Scientist: The target is the J domain of the chaperone protein DnaJ from Prochlorococcus marinus subsp. pastoris: DFYQILGVSRDADANTLKSAYRKLARQYHPDVNKDPGAEDKFKEIGKAYEALADPETRARYDQFG

The starting design is an 81-residue minibinder: MSEEMRKEIERGFAELKKAAENRDSKKLDKYTDEQMKLLFSLAKGMGKIIKAYLDRLAVYVDVLDELWAEEKARNEKNLNQ

Predicted starting complex, target first:
């Protein structure tokens, strides 16, 4: 669930999505976070934001999911 | 990292600083997005340098979040009155 990956509600507005993504992407960036699995989390966060950032793509995700 | 790339990074932070001083959330959001994309494109092999720039960028992310919270509160008061 992309909303769970970003730690936001399903009705989060665009600014809330951006805020969550920016903080998580910095936290898990491979040059910032050397923990095992950080790179995988960084990729997950990127995929979730890619799907939810554009309103048209987000609407399709919410419908088909 | 090339000197041209460093100049581009510093140019981006100069724009962020101006937008933050002016409390211009639209420009701050735009320039944060552009700066983040630029820094992420540099990730390969640049460890400490990228971390330092991402730490500088985080200041403006926090300013933007504060401005957005103020705007949201103002809008909710207007709608609920």
């Amino acid at each position: 669930d992309f909303y769970q990956i970003l730690g936001v509600s399903r009705d989060a507005d665009a600014n809330t999505l951006k805020s969550a993504y920016r903080k998580l992407a910095r936290q898990y960036h491979p040059d910032v976070n050397k923990d095992p699995g950080a790179e995988d989390k960084f990729k997950e966060i990127g995929k979730a934001y890619e799907a939810l950032a554009d309103p048209e793509t987000r609407a399709r995700y919410d419908q088909f999911g | 990292m090339s000197e041209e790339m460093r100049k581009e990074i510093e140019r981006g932070f100069a724009e962020l600083k101006k937008a933050a001083e002016n409390r211009d959330s639209k420009k701050l959001d735009k320039y944060t997005d552009e700066q983040m994309k630029l820094l992420f494109s540099l990730a390969k092999g640049m460890g400490k340098i990228i971390k330092a720039y991402l730490d500088r960028l985080a200041v403006y992310v926090d300013v933007l979040d504060e401005l957005w919270a103020e705007e949201k509160a103002r809008n909710e008061k207007n709608l609920n009155q």

How does it sit?

Colleague: The structures and binding outcomes here are all predicted, and none is measured. The binder's second and third helices lie against a positively charged target helix and the loop after it. From helix 2, D29 forms salt bridges with target K18 and R22, T32 and M36 rest on that arginine, and F40 meets target A25, H29 and F42. Helix 3 runs from I50, beside the target's loop, to W68, against target N15 and K18.

Scientist: Binder I50 lies against target D31. Would I50Y help or hurt?

Colleague: It is predicted to hurt. The variant has no reliable bound pose, perhaps because tyrosine is too bulky beside that loop.

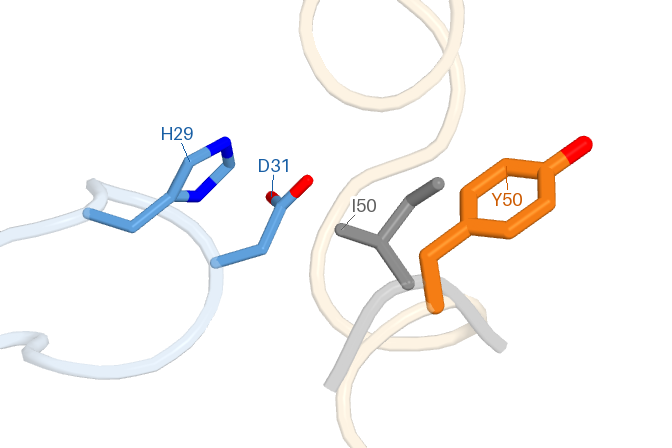
I50Y overlaid on the earlier pose, with the old side chain gray, the new one orange, and target H29 and D31 blue. Here and below, any dashes link polar atoms that lie close in one sampled model; a bond that most other predictions lack is treated as absent in the text.

Scientist: Its neighbor K51 touches target V32. What is the expected effect of K51W?

Colleague: It is expected to diminish binding, and no clear placement emerges. A rigid, uncharged ring may be a poor replacement for flexible, charged lysine.

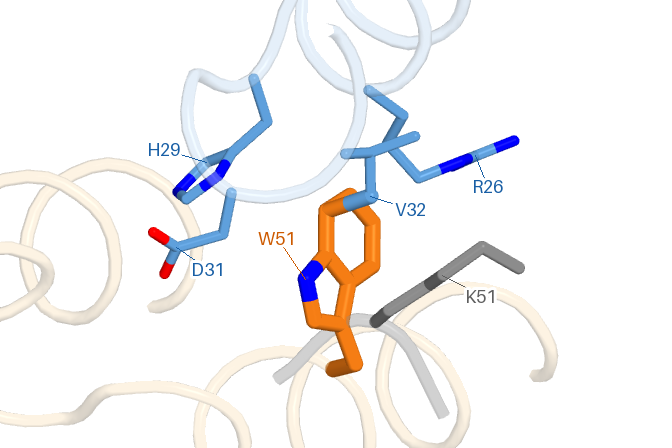
K51W with target R26, H29, D31 and V32.

Scientist: Farther along helix 3, D65 hydrogen-bonds to target S19 and forms a salt bridge with target K23. How does D65Q affect recognition?

Colleague: Predicted recognition suffers badly, leaving the pose uncertain. Glutamine is longer and neutral, so it probably cannot reproduce that pairing.

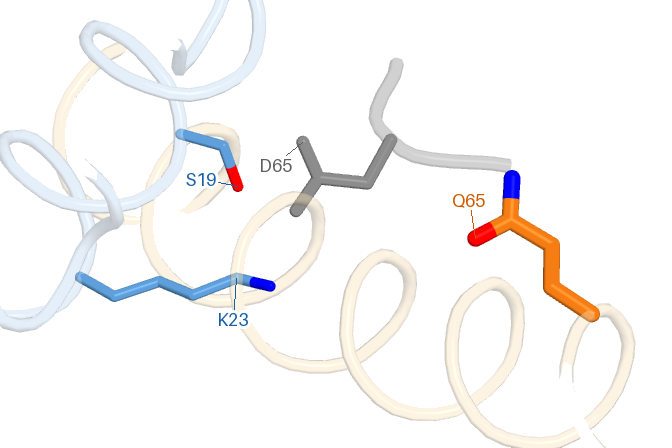
D65Q overlaid on the earlier pose, with target S19 and K23.

Scientist: Also in helix 3, G47 grazes target D31, and L64 grazes target R22. Does a variant with G47Y and L64Q bind less or more avidly?

Colleague: Far less avidly, by prediction, with no dependable pose. Tyrosine might crowd the loop, or glutamine might weaken the binder's own packing, but their effects cannot be separated.

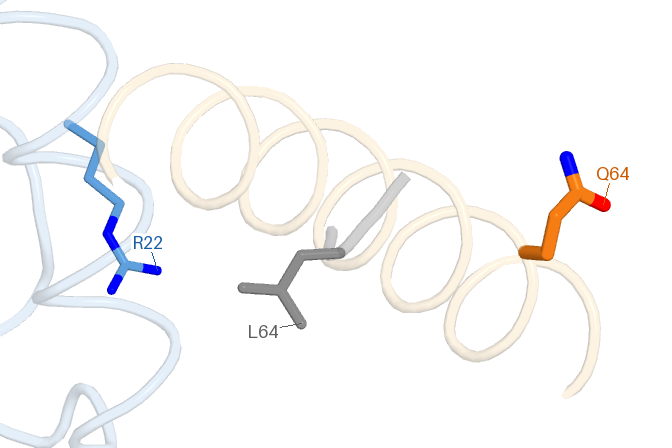
L64Q overlaid on the earlier pose, with target R22.

Scientist: On the same helix, V61 rests against target R22 and K23, while V63 has no consistent target contact. What's the verdict on V61Q with V63I?

Colleague: Favorable: stronger predicted binding, so this becomes the baseline. Q61 meets target S19 and hydrogen-bonds to target R22, while I63 stays out of the interface. Binder M36, L54 and K72 gain contacts with target Y21, R26 and D13, respectively. Binder D55 loses its salt bridge to target R26, and W68 leaves target K18. An amide plausibly suits this polar patch, though either substitution could contribute.

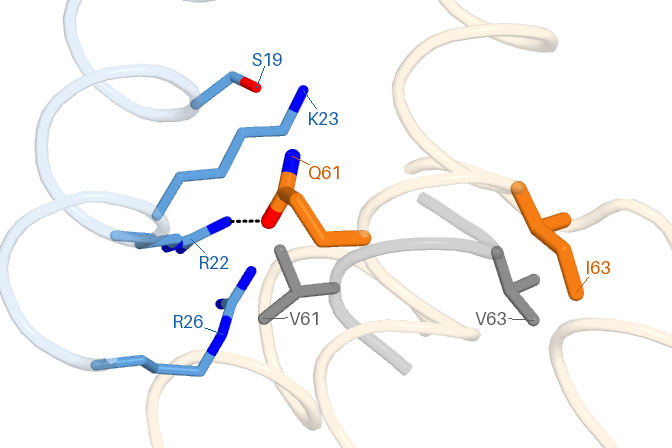
V61Q and V63I with target S19, R22, K23 and R26.

Scientist: Back in helix 2, D29 pairs with target K18 and R22. Would D29N help or hurt?

Colleague: Hurt, the prediction says. Asparagine hydrogen-bonds to target R22 but gives up the salt bridges. Binder D33 picks up target K18, while binder M36 loses target Y21. Since the shape hardly changes, the negative charge seems to matter.

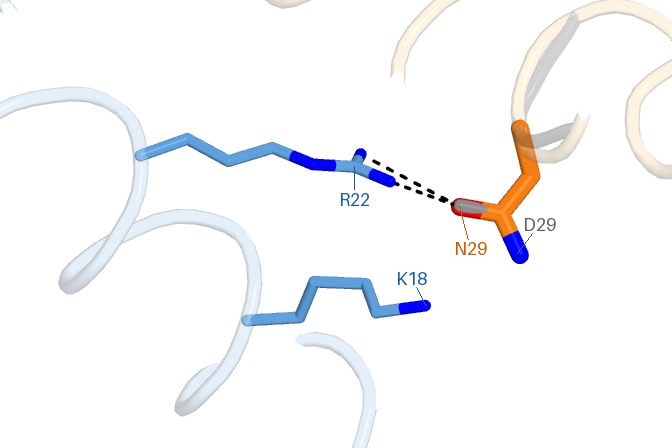
D29N with target K18 and R22.

Scientist: The baseline's Q61 touches target S19 and hydrogen-bonds to target R22. What should I expect from Q61E?

Colleague: Expect diminished binding. E61 lies against target R22 and R26, forming a salt bridge with the latter, but glutamine's hydrogen bond and S19 contact disappear. Binder M36 and K72 also lose target Y21 and D13. The charge may draw the side chain away from a better arrangement.

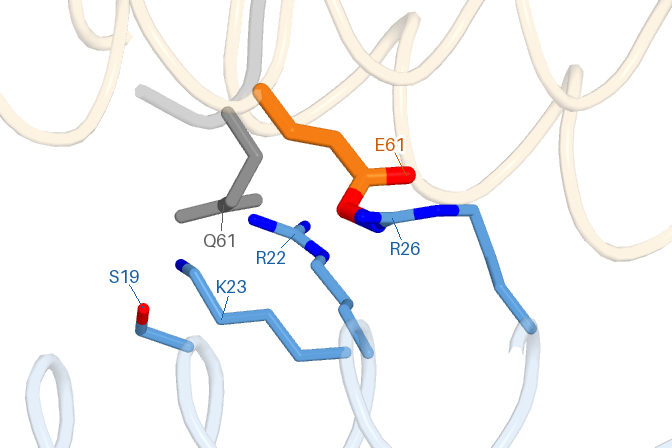
Q61E with target S19, R22, K23 and R26.

Scientist: How does recognition change if that same glutamine is shortened, with Q61S?

Colleague: Modelled recognition suffers. Serine only brushes target R22, and binder K72 loses target D13, although W68 regains target K18. Serine is probably too short to do glutamine's job.

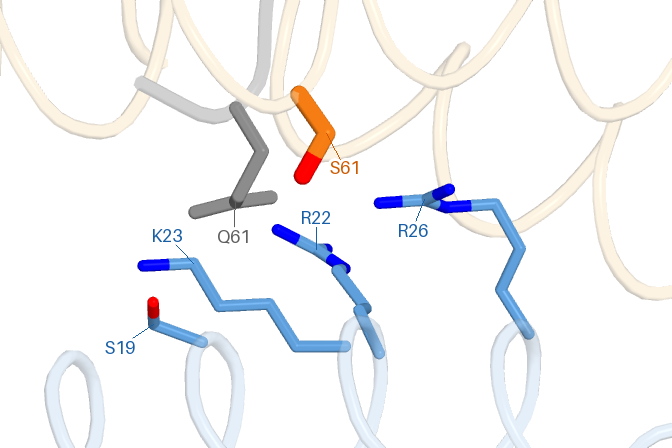
Q61S with target S19, R22, K23 and R26.

Scientist: Binder G47 scarcely reaches target D31. Does G47R bind less or more avidly than the baseline?

Colleague: Much less avidly in the prediction, with no trustworthy pose. Perhaps this spot lacks room for a large side chain or needs glycine's backbone freedom. Either would also fit the variant containing G47Y.

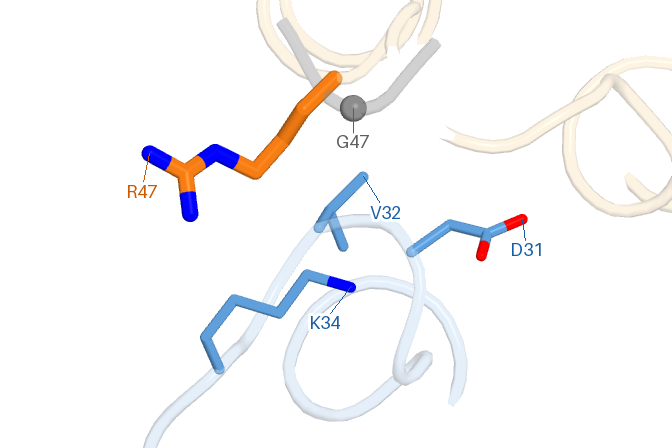
G47R with target D31, V32 and K34.

Scientist: Binder D29 bridges to target K18 and R22, and L54 in helix 3 leans on target R26. What's the verdict on D29Y with L54E?

Colleague: Strongly unfavorable: much weaker predicted binding, and an unresolved placement. Losing the charge at binder position 29 probably costs something, as D29N suggests, but losing leucine's nonpolar surface could too.

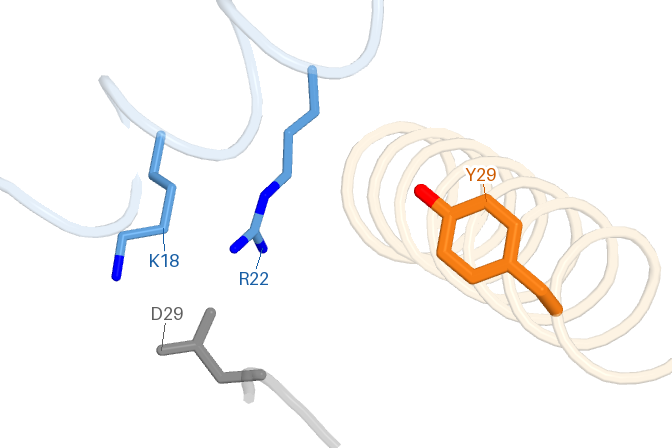
D29Y overlaid on the earlier pose, with target K18 and R22.

Scientist: In the baseline, I50 just skims target V32. Would I50L help or hurt?

Colleague: It is predicted to help greatly, and it joins the baseline. L50 settles against target H29 and V32. Leucine is the same size as isoleucine but branches farther from the backbone, which seems to fit this loop better.

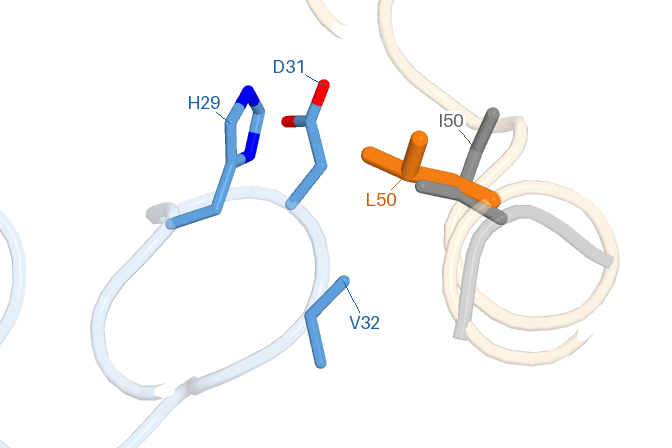
I50L with target H29, D31 and V32.

Scientist: Toward the other end of helix 3, W68 covers target N15. What is the expected effect of W68S?

Colleague: It is expected to diminish binding sharply, and no convincing pose remains. Serine presumably cannot supply the broad surface that tryptophan lays against this end of the site.

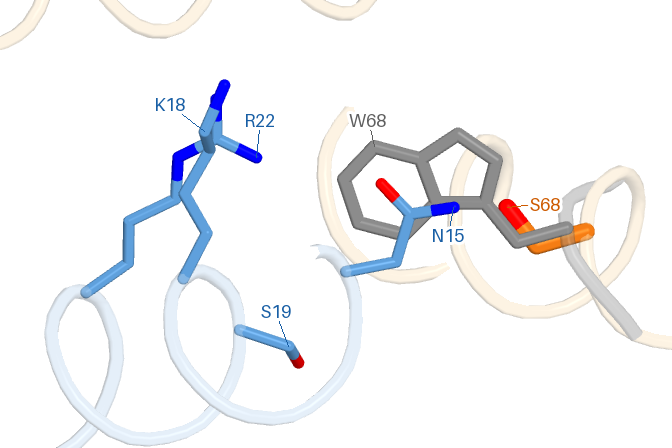
W68S with target N15, K18, S19 and R22.

Scientist: Nearby, binder L64 and K72 have only glancing contact with target R22 and D13, respectively. How do L64M and K72R together affect recognition?

Colleague: Predicted recognition suffers greatly. M64 still hardly reaches target R22, while R72 forms a salt bridge with target D13. These contacts don't explain the loss, and neither substitution can be singled out.

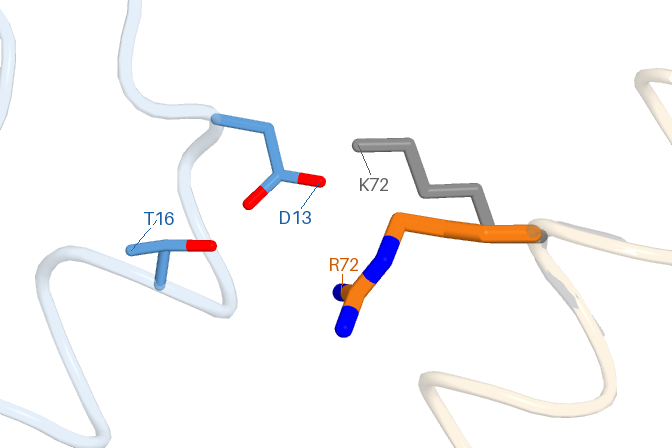
K72R with target D13 and T16.

Scientist: Binder K51 still rests on target V32. Does K51L bind less or more avidly?

Colleague: Far less avidly, as computed. Leucine keeps that contact, though binder M36 loses target Y21. Taken with K51W, this suggests that lysine's charge or flexibility matters, even without a steady salt bridge to the target.

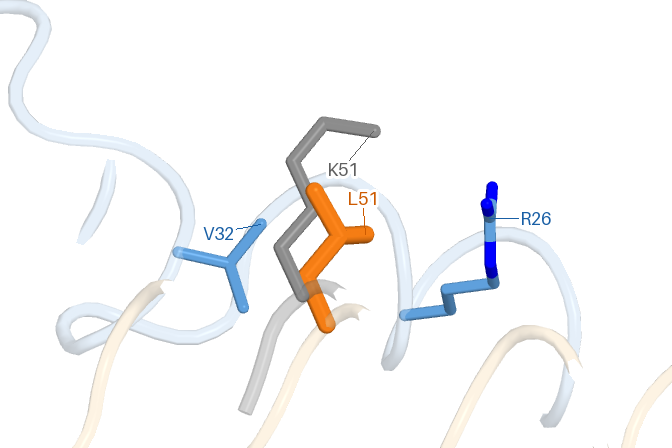
K51L with target R26 and V32.

Scientist: A43, in the loop between binder helices 2 and 3, lightly brushes target D31. What's the verdict on A43P?

Colleague: Favorable: stronger predicted binding, and the baseline takes it on. Proline's contact is just as faint, and binder M36 loses target Y21, so the contacts don't account for the gain. Proline may stiffen the loop in a useful shape.

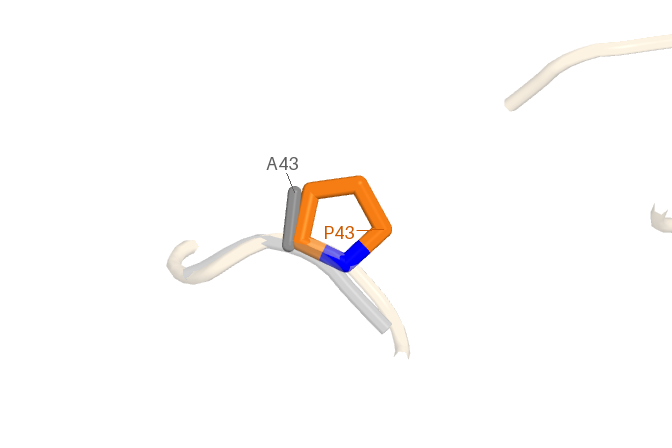
A43P, with no target residue close enough to be drawn.

Scientist: F40 in helix 2 nestles among target A25, H29 and F42. Would F40I help or hurt?

Colleague: It is expected to hurt. Isoleucine keeps target H29 and F42 but misses A25, and binder D29 loses its backbone hydrogen bond to target R22. Binder M36 gains target A25 and R26, and W68 gains target K18, without making up the difference. The aromatic ring likely fills this space better.

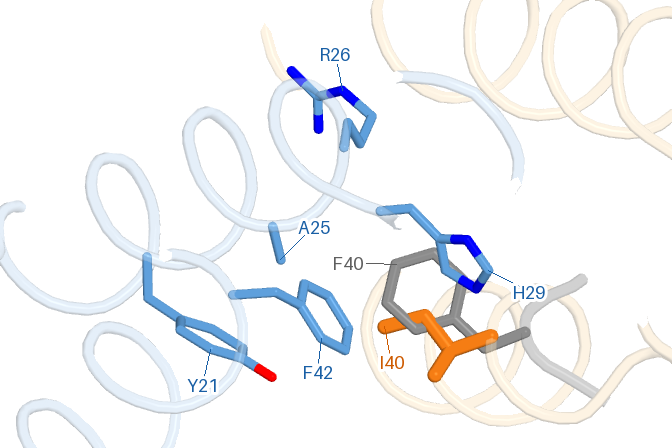
F40I with target Y21, A25, R26, H29 and F42.

Scientist: Binder L50 touches target H29 and V32, and binder K51 shares that valine. What is the expected effect of L50Y with K51V?

Colleague: Greatly diminished binding is expected. Y50 hydrogen-bonds to target H29 and lies against H29, D31 and V32, while V51 keeps the valine contact. That looks adequate, so the contacts give no explanation. Earlier variants cast suspicion on both adding tyrosine and removing lysine.

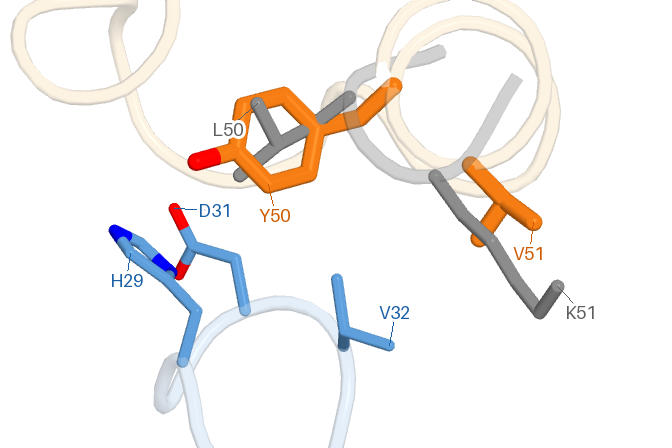
L50Y and K51V with target H29, D31 and V32.

Scientist: Binder L54 sits against target R26. What does L54R do to recognition?

Colleague: Modelled recognition suffers severely. The new arginine still touches target R26, putting like charges together, so repulsion is a plausible cause.

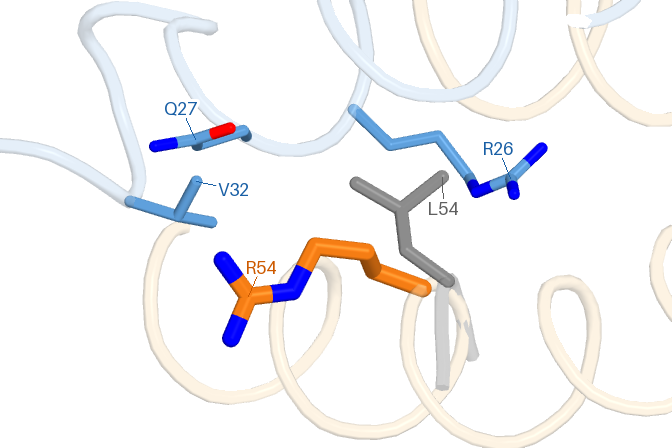
L54R with target R26, Q27 and V32.

Scientist: M46, in the binder's loop, only grazes target D31. Does M46E bind less or more avidly?

Colleague: About equally avidly, by prediction, so the baseline keeps methionine. Glutamate makes no lasting target contact, suggesting that this position contributes little.

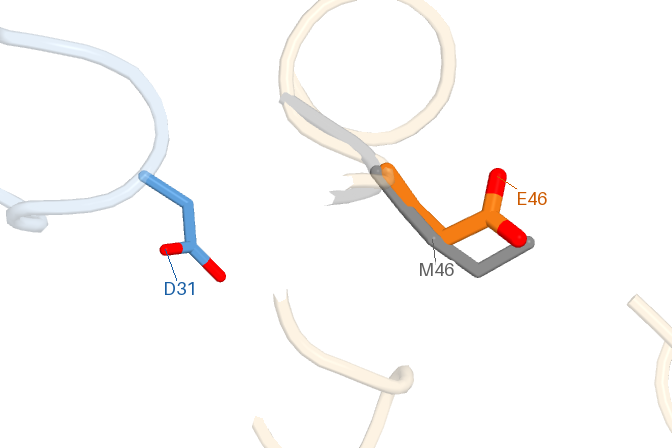
M46E with target D31.

Scientist: Which design comes out best overall?

Colleague: The one carrying A43P, I50L, V61Q and V63I. It has a confidently modelled interface and is predicted to bind far better than the start. Its sequence is: MSEEMRKEIERGFAELKKAAENRDSKKLDKYTDEQMKLLFSLPKGMGKILKAYLDRLAVYQDILDELWAEEKARNEKNLNQ

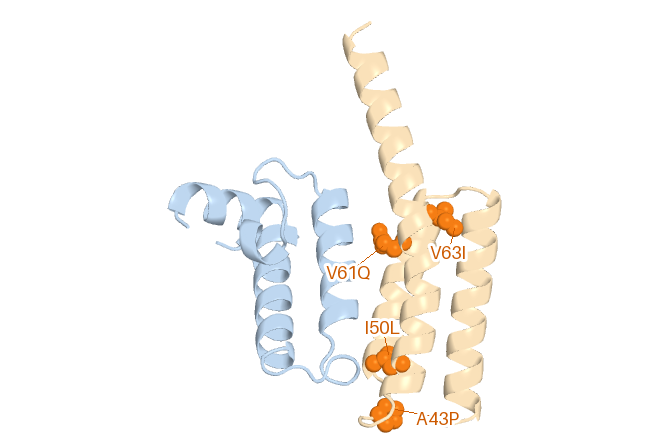
The final complex, with the target pale blue, the binder pale orange, and side chains that differ from the start as orange spheres.

Scientist: So what does this target want from a binder?

Colleague: The predictions favor well-placed acids facing its basic helix: binder D29 at target K18 and R22, supported by D33 at R22, and binder D65 at target S19 and K23. At binder position 61, though, neutral glutamine does better than glutamate or serine.

Around those, they favor close-fitting nonpolar side chains: binder F40 among target A25, H29 and F42, L50 against the target's loop, L54 against target R26, and W68 over target N15. They also favor lysine at binder position 51, glycine at 47 and proline at 43, and keeping L64 with K72, which pairs with target D13.

They argue against neutralizing binder D29 or D65, shrinking F40 or W68, putting bulky residues at 47 or tyrosine at 50, making 51 hydrophobic, or setting arginine at 54 against target R26. An added salt bridge or hydrogen bond does not by itself mean better predicted binding.